A leucine sits on a helix of a bacterial cyclic phosphodiesterase-like protein, with two glutamates on one side and a lysine and a glutamine on the other. This helix and a nearby strand form the site for our binder, a 119-residue nanobody. The structures and their effects on binding are all computed, and none has been tested experimentally.

The target sequence: MTKETYSIWLQNSVHNKKIYDLIKRYASEENKDFFSPHVTLVSNINSEEKALKILQKLSDNKSSVIFDKVSTGDTYFQKLYLESSDNTYFFECVSKIEGWPSLWVPHLSLSYGDELPKSFDLGELNELIPITISFDTLSLYKTGPKVSEWKEITTLRLN

The starting nanobody: QVQLVESGGGLVQPGGSLRLSCAASGSTSGIVVIGWYRQAPGEQRESVASMILGTYIDYADSVKGRFTISRDNAKNTVALQMNSLKPEDTAVYYCHALDRSGGFLDAYWGQGTQVTVSS

The two are predicted to dock like this:
Amino acid sequence: MTKETYSIWLQNSVHNKKIYDLIKRYASEENKDFFSPHVTLVSNINSEEKALKILQKLSDNKSSVIFDKVSTGDTYFQKLYLESSDNTYFFECVSKIEGWPSLWVPHLSLSYGDELPKSFDLGELNELIPITISFDTLSLYKTGPKVSEWKEITTLRLN
Amino acid sequence: QVQLVESGGGLVQPGGSLRLSCAASGSTSGIVVIGWYRQAPGEQRESVASMILGTYIDYADSVKGRFTISRDNAKNTVALQMNSLKPEDTAVYYCHALDRSGGFLDAYWGQGTQVTVSS
């Protein structure tokens, strides 16, 4: 089993209703746990101290991002998600962190699992995009292999 | 609410030493990060030294080996011992804290204290 680690997420104090309802619907239909809408900025952090150190170095500006692409992937935690054609904001957020992978692609997950959700319909999702998501918080989470055990530790409001 | 008050700034020659102190008061039990930032004229504010969750210490590369952050035996104070000072250390030094209260981190800043390293 994967060890529990810390992650830092961009989030919303007021969630986009369409995104929130969609994540909730897929989770409910698949009999899986709901997860809060987010974009992961940093993951696999091995201590709370290190997570707080990293959080101090992240850009603290809020912004809105247009997600305009529906994507699917091969892994449990990157299965069905939205992407943006303009990731400048996300790269600026992490610009002061040493060793950031150059090929990182920010994404907003809609569903996790070994398979796509049964009600997945590309036509439905293409009518959803382009969609503007406002990010105004950085959240520190303790995460592990079970979504039901994910725990928000604290949240920093962005400027 | 947390209040932060710095002291110990001043004028010093290159190679000299100063000790800054930050007194924290108010509801301080939620502080998870406390430390020092500095801002030189025309520059962005930068982290200098931090004490995280009471035990983890982080320094900017430019000050490692010269500066030491510590808790003063005086109650609720954090000190920055600055040795081998250089002209490029000239800045306003700010005490900074992150307080975890009510599920959120709130940032607090002191008023700043000037450090000038000049012959």

Numbering runs sequentially along each chain, with no antibody scheme. Mutations always belong to the binder, and each variant is built on, and compared with, the best design so far.

## Position 56

Problem: Tyr56 in CDR2 rests against the target's Glu49 and Lys53. What is the expected binding outcome of arginine in place of Tyr56?

Solution: Probably diminished binding. Arginine forms a salt bridge with Glu49 but loses the contact with Lys53. A ring may suit this mixed-charge patch better than a positive charge does.

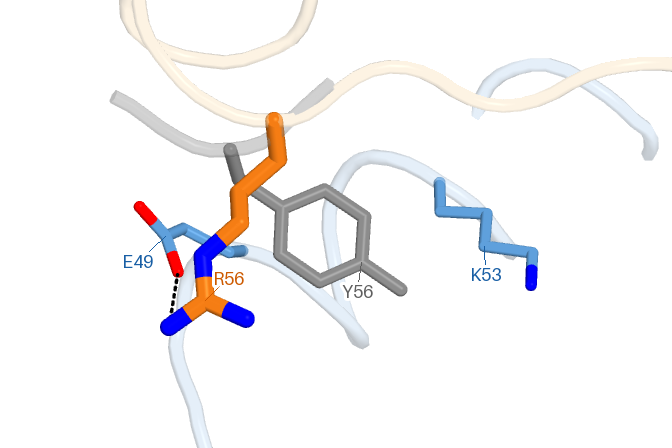
Arginine in place of Tyr56 near Glu49 and Lys53, with the old side chain gray, the new one orange and target residues blue. Each close-up shows one of several predicted models, with close polar atoms joined by dashes; some don't hold up in repeat predictions, and the text doesn't count them.

## Position 105

Problem: Leu105 in CDR3 nestles against the target's Leu55, Thr154 and Leu156, and makes a backbone hydrogen bond with Thr155. Is tyrosine in place of Leu105 beneficial, detrimental or neutral?

Solution: Strongly detrimental, by prediction. The binder cannot be placed reliably on the target. Tyrosine is probably too bulky or too polar for this largely hydrophobic spot.

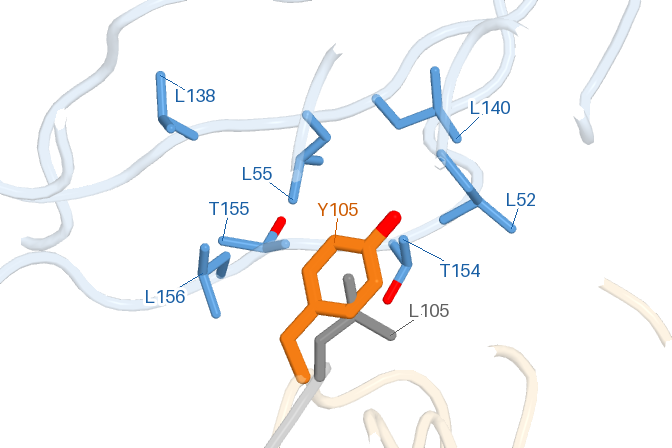
Tyrosine in place of Leu105, overlaid on the earlier pose near the target's Leu55, Thr154 and Leu156.

## Positions 32, 33 and 55

Problem: In CDR1, Val32 and Val33 touch the target's Leu52, and Val33 also reaches Gln56. CDR2's Thr55 has no steady contact. True or false: with isoleucine in place of all three, the binder holds the target less well.

Solution: True, predicted binding is much weaker, with no convincing docked arrangement. Crowding around Leu52 is possible, but the mutations cannot be judged separately.

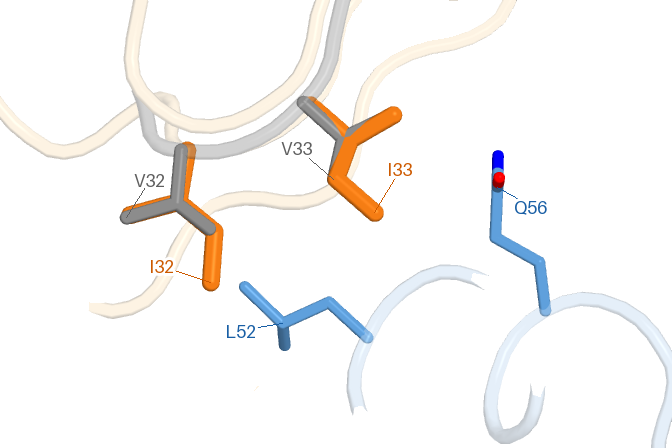
Isoleucine in place of Val32 and Val33, beside the target's Leu52 and Gln56.

## Positions 33, 53 and 103

Problem: Val33 meets the target's Leu52 and Gln56, CDR2's Leu53 covers Glu48, Glu49 and Leu52, and CDR3's Gly103 pairs its backbone with Thr155. Would asparagine in place of Val33, tyrosine in place of Leu53 and alanine in place of Gly103 be a gain or a loss?

Solution: A large predicted loss. The pose becomes uncertain, so no contacts point to a culprit.

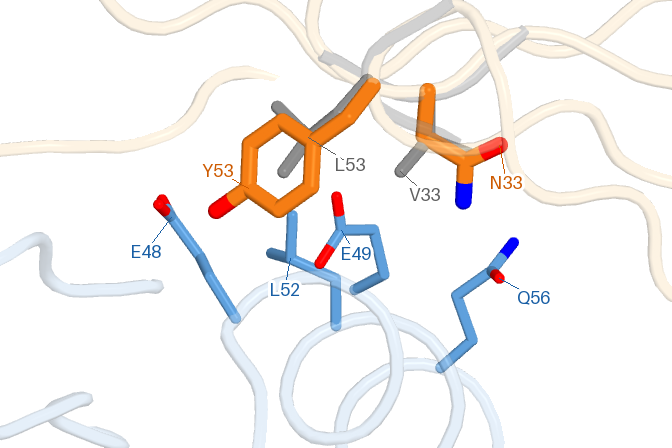
Tyrosine in place of Leu53 and asparagine in place of Val33, overlaid on the earlier pose near the target's Glu48, Glu49, Leu52 and Gln56.

## Position 53

Problem: Leu53 lies across the target's Glu48, Glu49 and Leu52. What should we expect from asparagine in place of Leu53?

Solution: Probably weaker binding. Asparagine hydrogen-bonds to Glu49 but lets go of Glu48 and Leu52. One polar bond apparently cannot repay the lost coverage.

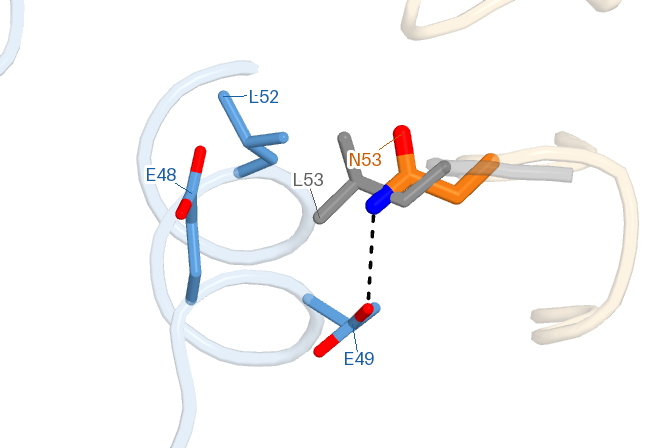
Asparagine in place of Leu53, beside the target's Glu48, Glu49 and Leu52.

## Position 103

Problem: Gly103 holds the target's Thr155 through a backbone hydrogen bond. Choose one label for arginine in place of Gly103: beneficial, detrimental or neutral.

Solution: Beneficial, by a large predicted margin. Arginine keeps that bond and adds a salt bridge with Glu152 and a backbone hydrogen bond to Thr154, although Val33 loosens from Leu52. The long, positive side chain likely helps by reaching an acid that glycine cannot. This becomes the best design so far.

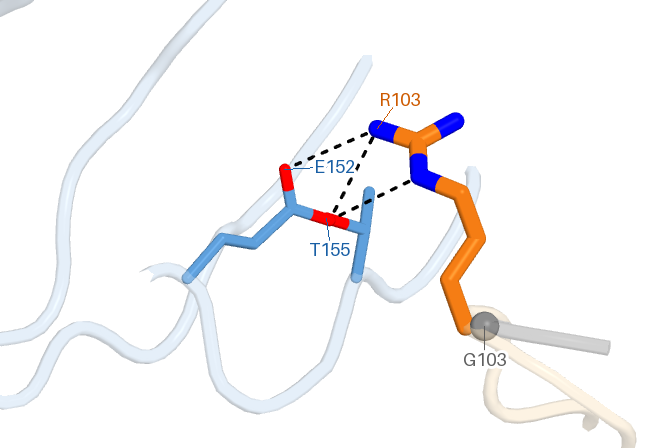
Arginine in place of Gly103, with the target's Glu152 and Thr155.

## Position 53 again

Problem: Leu53 is the binder's contact with the target's Glu48, Glu49 and Leu52. True or false: valine in place of Leu53 leaves a design that binds less well.

Solution: True, and the predicted drop is large. Valine makes no steady contact, and elsewhere the binder's Gln44 leaves the target's Lys96 while Val33 and Tyr37 settle against Gln56. As with asparagine, reach seems to be lacking.

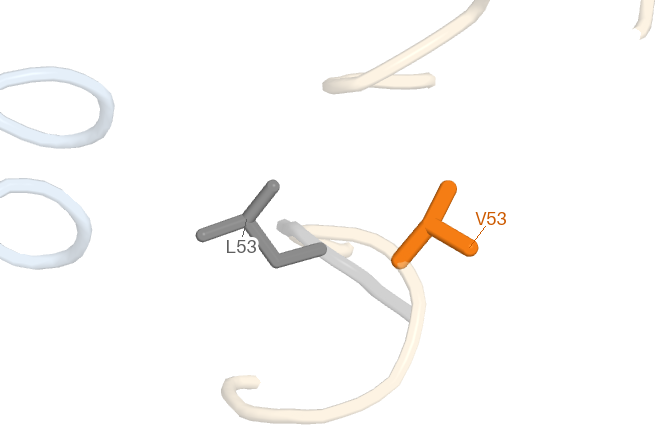
Valine in place of Leu53, with the old binder overlaid on the new pose and no target residue close enough to draw.

## Positions 50, 103 and 105

Problem: CDR2's Ser50 hydrogen-bonds to the target's Gln56, Arg103 pairs with Glu152, and Leu105 leans on Leu55, Thr154 and Leu156. Would leucine in place of Ser50, threonine in place of Arg103 and phenylalanine in place of Leu105 help or hurt?

Solution: They are predicted to hurt badly, leaving no trustworthy pose. Threonine cannot form a salt bridge, and phenylalanine recalls the earlier tyrosine, but neither is isolated here.

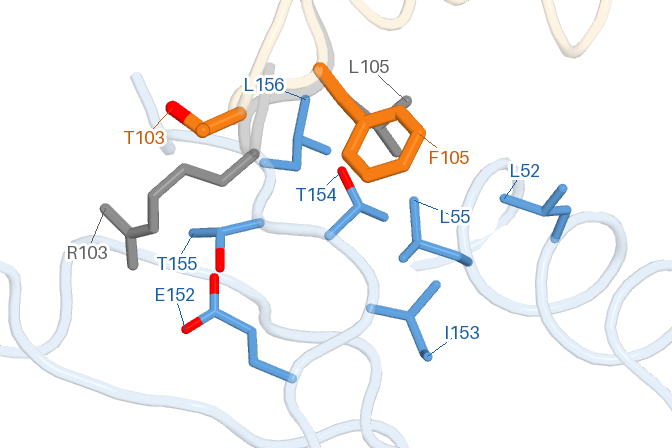
Phenylalanine in place of Leu105 and threonine in place of Arg103, overlaid on the earlier pose near the target's Leu55 and Glu152 through Leu156.

## Positions 50, 104 and 107

Problem: Ser50 bonds to the target's Gln56. In CDR3, Phe104 lies on Thr155 and Arg157, and Ala107 grazes Leu156. What is the expected outcome of alanine in place of both Ser50 and Phe104, with lysine in place of Ala107?

Solution: Probably unchanged binding. Lysine touches Leu156 and forms a salt bridge with the target's Asp60, but both alanines make only faint contact, and the binder's Asp106 loses its bridge to Arg157. Gains and losses may cancel, and the mutations are not kept.

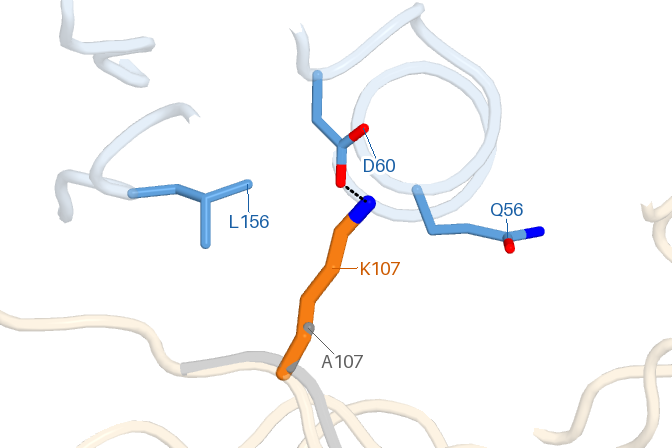
Lysine in place of Ala107, near the target's Gln56, Asp60 and Leu156.

## Positions 100, 104 and 106

Problem: CDR3's Arg100 and Asp106 form salt bridges with the target's Glu48 and Arg157, while Phe104 covers Thr155 and Arg157. Which label fits serine in place of Arg100, aspartate in place of Phe104 and glycine in place of Asp106: beneficial, detrimental or neutral?

Solution: Very detrimental in the model, which finds no dependable pose. Removing two charge pairs and a ring together may be too much.

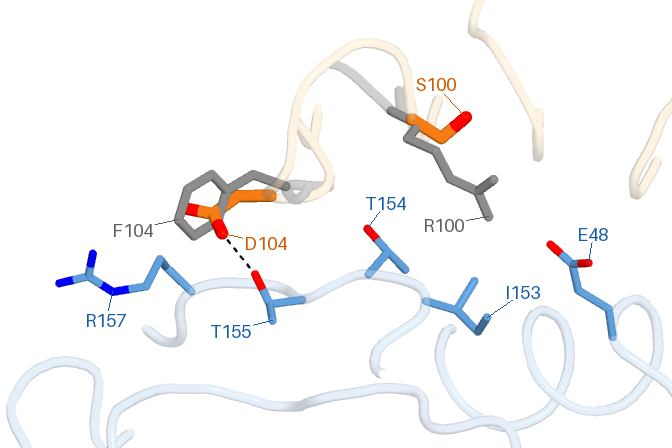
Aspartate in place of Phe104 and serine in place of Arg100, with the target's Glu48, Thr155 and Arg157.

## Positions 58, 96 and 100

Problem: CDR2's Asp58 pairs with the target's Lys53 and Lys57, CDR3's His96 brushes Gln56, and Arg100 pairs with Glu48. True or false: serine in place of Asp58, proline in place of His96 and leucine in place of Arg100 weaken binding.

Solution: True, the modelled loss is severe and the pose unresolved. Lost salt bridges could be responsible, as could a backbone distorted by proline.

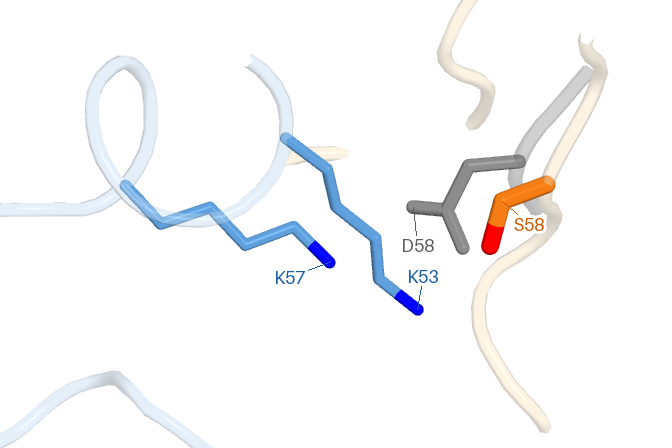
Serine in place of Asp58, overlaid on the earlier pose beside the target's Lys53 and Lys57.

## Positions 33, 53 and 101

Problem: Val33 only skims the target's Leu52 and Gln56, Leu53 covers Glu48, Glu49 and Leu52, and CDR3's Ser101 has no steady partner. Would histidine in place of Val33, arginine in place of Leu53 and glutamate in place of Ser101 be a gain or a loss?

Solution: A predicted gain, and all three are carried forward. Arg53 bridges to both glutamates and His33 presses on Gln56, while Glu101 stays free. The binder's Tyr37 and Ser47 replace Ser50 in bonding to Gln56, and Leu105 adds a backbone bond with Arg157. Arginine plausibly supplies both length and a matching charge, though the credit belongs to the set.

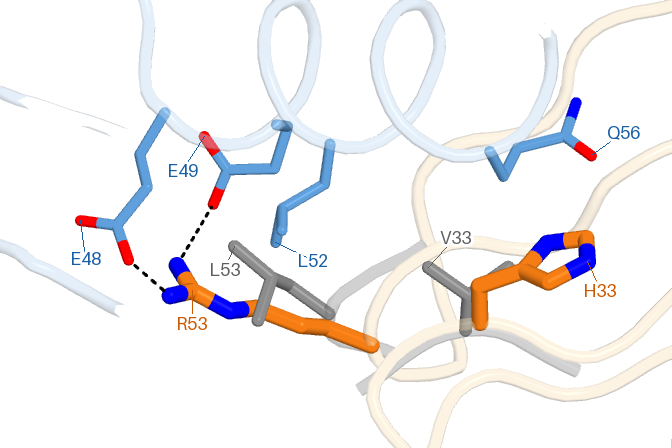
Arginine in place of Leu53 and histidine in place of Val33, with the target's Glu48, Glu49, Leu52 and Gln56.

## Position 32

Problem: Val32 sits against the target's Leu52. How is binding expected to respond to tyrosine in place of Val32?

Solution: It probably falls sharply. Tyrosine still touches Leu52, and the binder's Glu101 gains a bridge to Arg157, but its Ile52 and Arg53 lose their packing on Glu49 and Glu48. The ring may be nudging CDR2 off the helix.

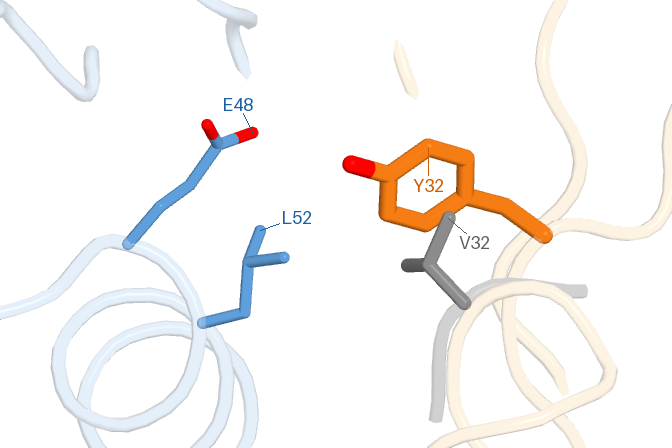
Tyrosine in place of Val32, near the target's Glu48 and Leu52.

## Position 96

Problem: His96 makes only glancing contact with the target's Gln56. Is arginine in place of His96 beneficial, detrimental or neutral?

Solution: Markedly detrimental, as predicted here. Arginine hydrogen-bonds to the backbone of Gln56, but the binder's Ile52, Arg53 and Leu98 lose packing on Glu49, Glu48 and Gln56, respectively. In this setting, fitting it in seems to disturb other contacts.

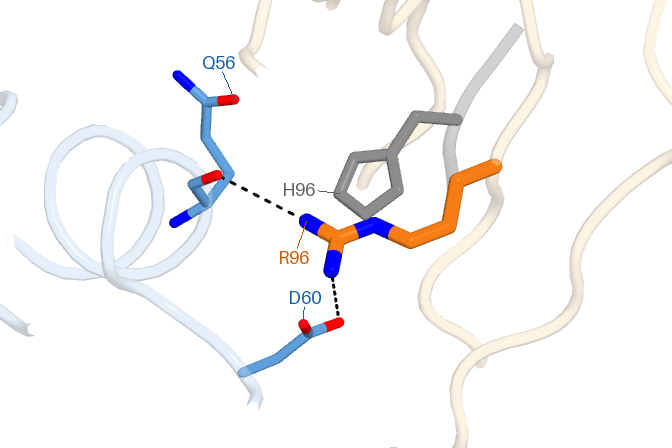
Arginine in place of His96, with the target's Gln56 and Asp60.

## Positions 28, 96 and 99

Problem: His96 grazes the target's Gln56, while CDR1's Thr28 and CDR3's Asp99 have no steady contacts. True or false: with valine in place of Thr28, arginine in place of His96 and histidine in place of Asp99, the binder falls behind the best design so far.

Solution: False; predicted binding improves, and all three are kept. Arg96 now bonds to Gln56 and forms a salt bridge with Asp60. The binder's Gln44 and Glu46 engage the target's Ser95 and Lys96, though a few other contacts lapse. Val28 and His99 make no steady contact, so the contacts do not explain their role. One or both may reshape the loops so that arginine fits.

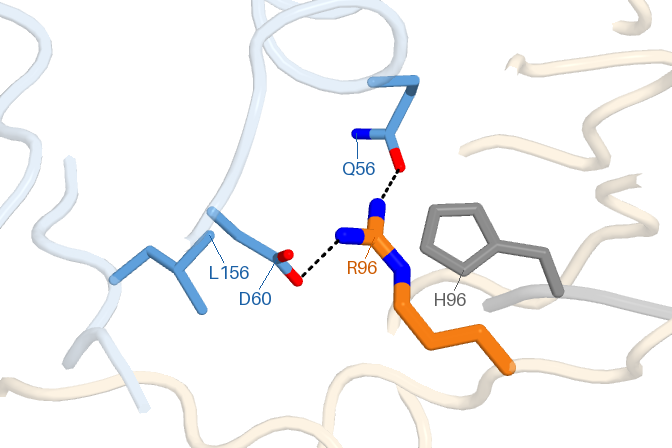
Arginine in place of His96, near the target's Gln56, Asp60 and Leu156.

## Position 96 again

Problem: Arg96 holds the target's Gln56 and Asp60. Would histidine in place of Arg96 be a gain or a loss?

Solution: A large predicted loss. Histidine hardly reaches Gln56, the Asp60 bridge disappears, and the contacts with the target's Ser95 and Lys96 go too, despite some gains elsewhere. Arginine and its two companions appear to depend on each other, since neither part helps alone.

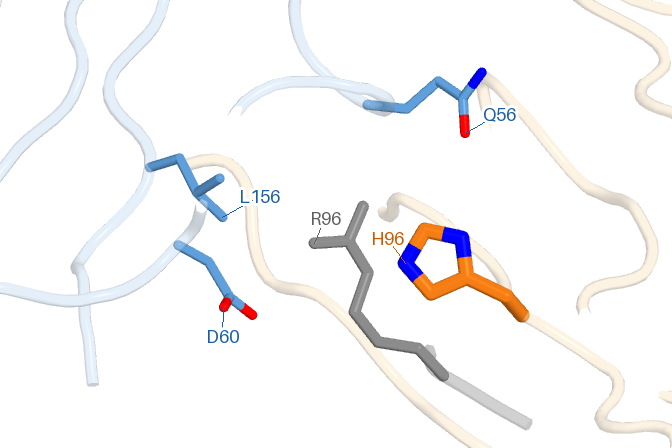
Histidine in place of Arg96, beside the target's Gln56, Asp60 and Leu156.

## What the target wants

The best design overall carries Val28, His33, Arg53, Arg96, His99, Glu101 and Arg103. It is predicted to bind far better than the start, with a confidently modelled interface.

Its sequence: QVQLVESGGGLVQPGGSLRLSCAASGSVSGIVHIGWYRQAPGEQRESVASMIRGTYIDYADSVKGRFTISRDNAKNTVALQMNSLKPEDTAVYYCRALHREGRFLDAYWGQGTQVTVSS

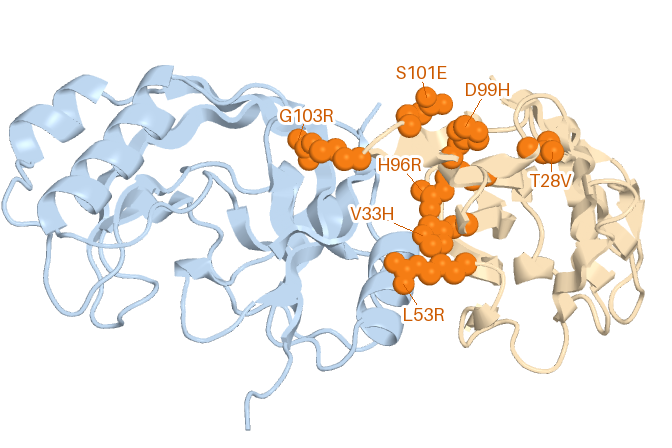
The final complex, with the target pale blue, the binder pale orange and side chains that differ from the start as orange spheres.

The predictions favor long, positive side chains facing the target's acids. Arg103, opposite Glu152, has the clearest support. Arg53 faces Glu48, though it is tested only in combination, and Arg96 reaches Asp60 but helps only alongside the mutations at 28 and 99.

They also favor keeping Leu105, which touches the target's Leu156 and pairs its backbone with Thr155 and Arg157. The binder's Ile52 covers the helix around the target's Leu52, Tyr56 rests on Glu49, and the acidic Asp58 and Asp106 meet Lys57 and Arg157.

The models argue against tyrosine at binder positions 32 and 105, short side chains at 53, arginine at 56, and removing several salt bridges at once. A new polar bond tends not to pay when existing packing is lost in exchange.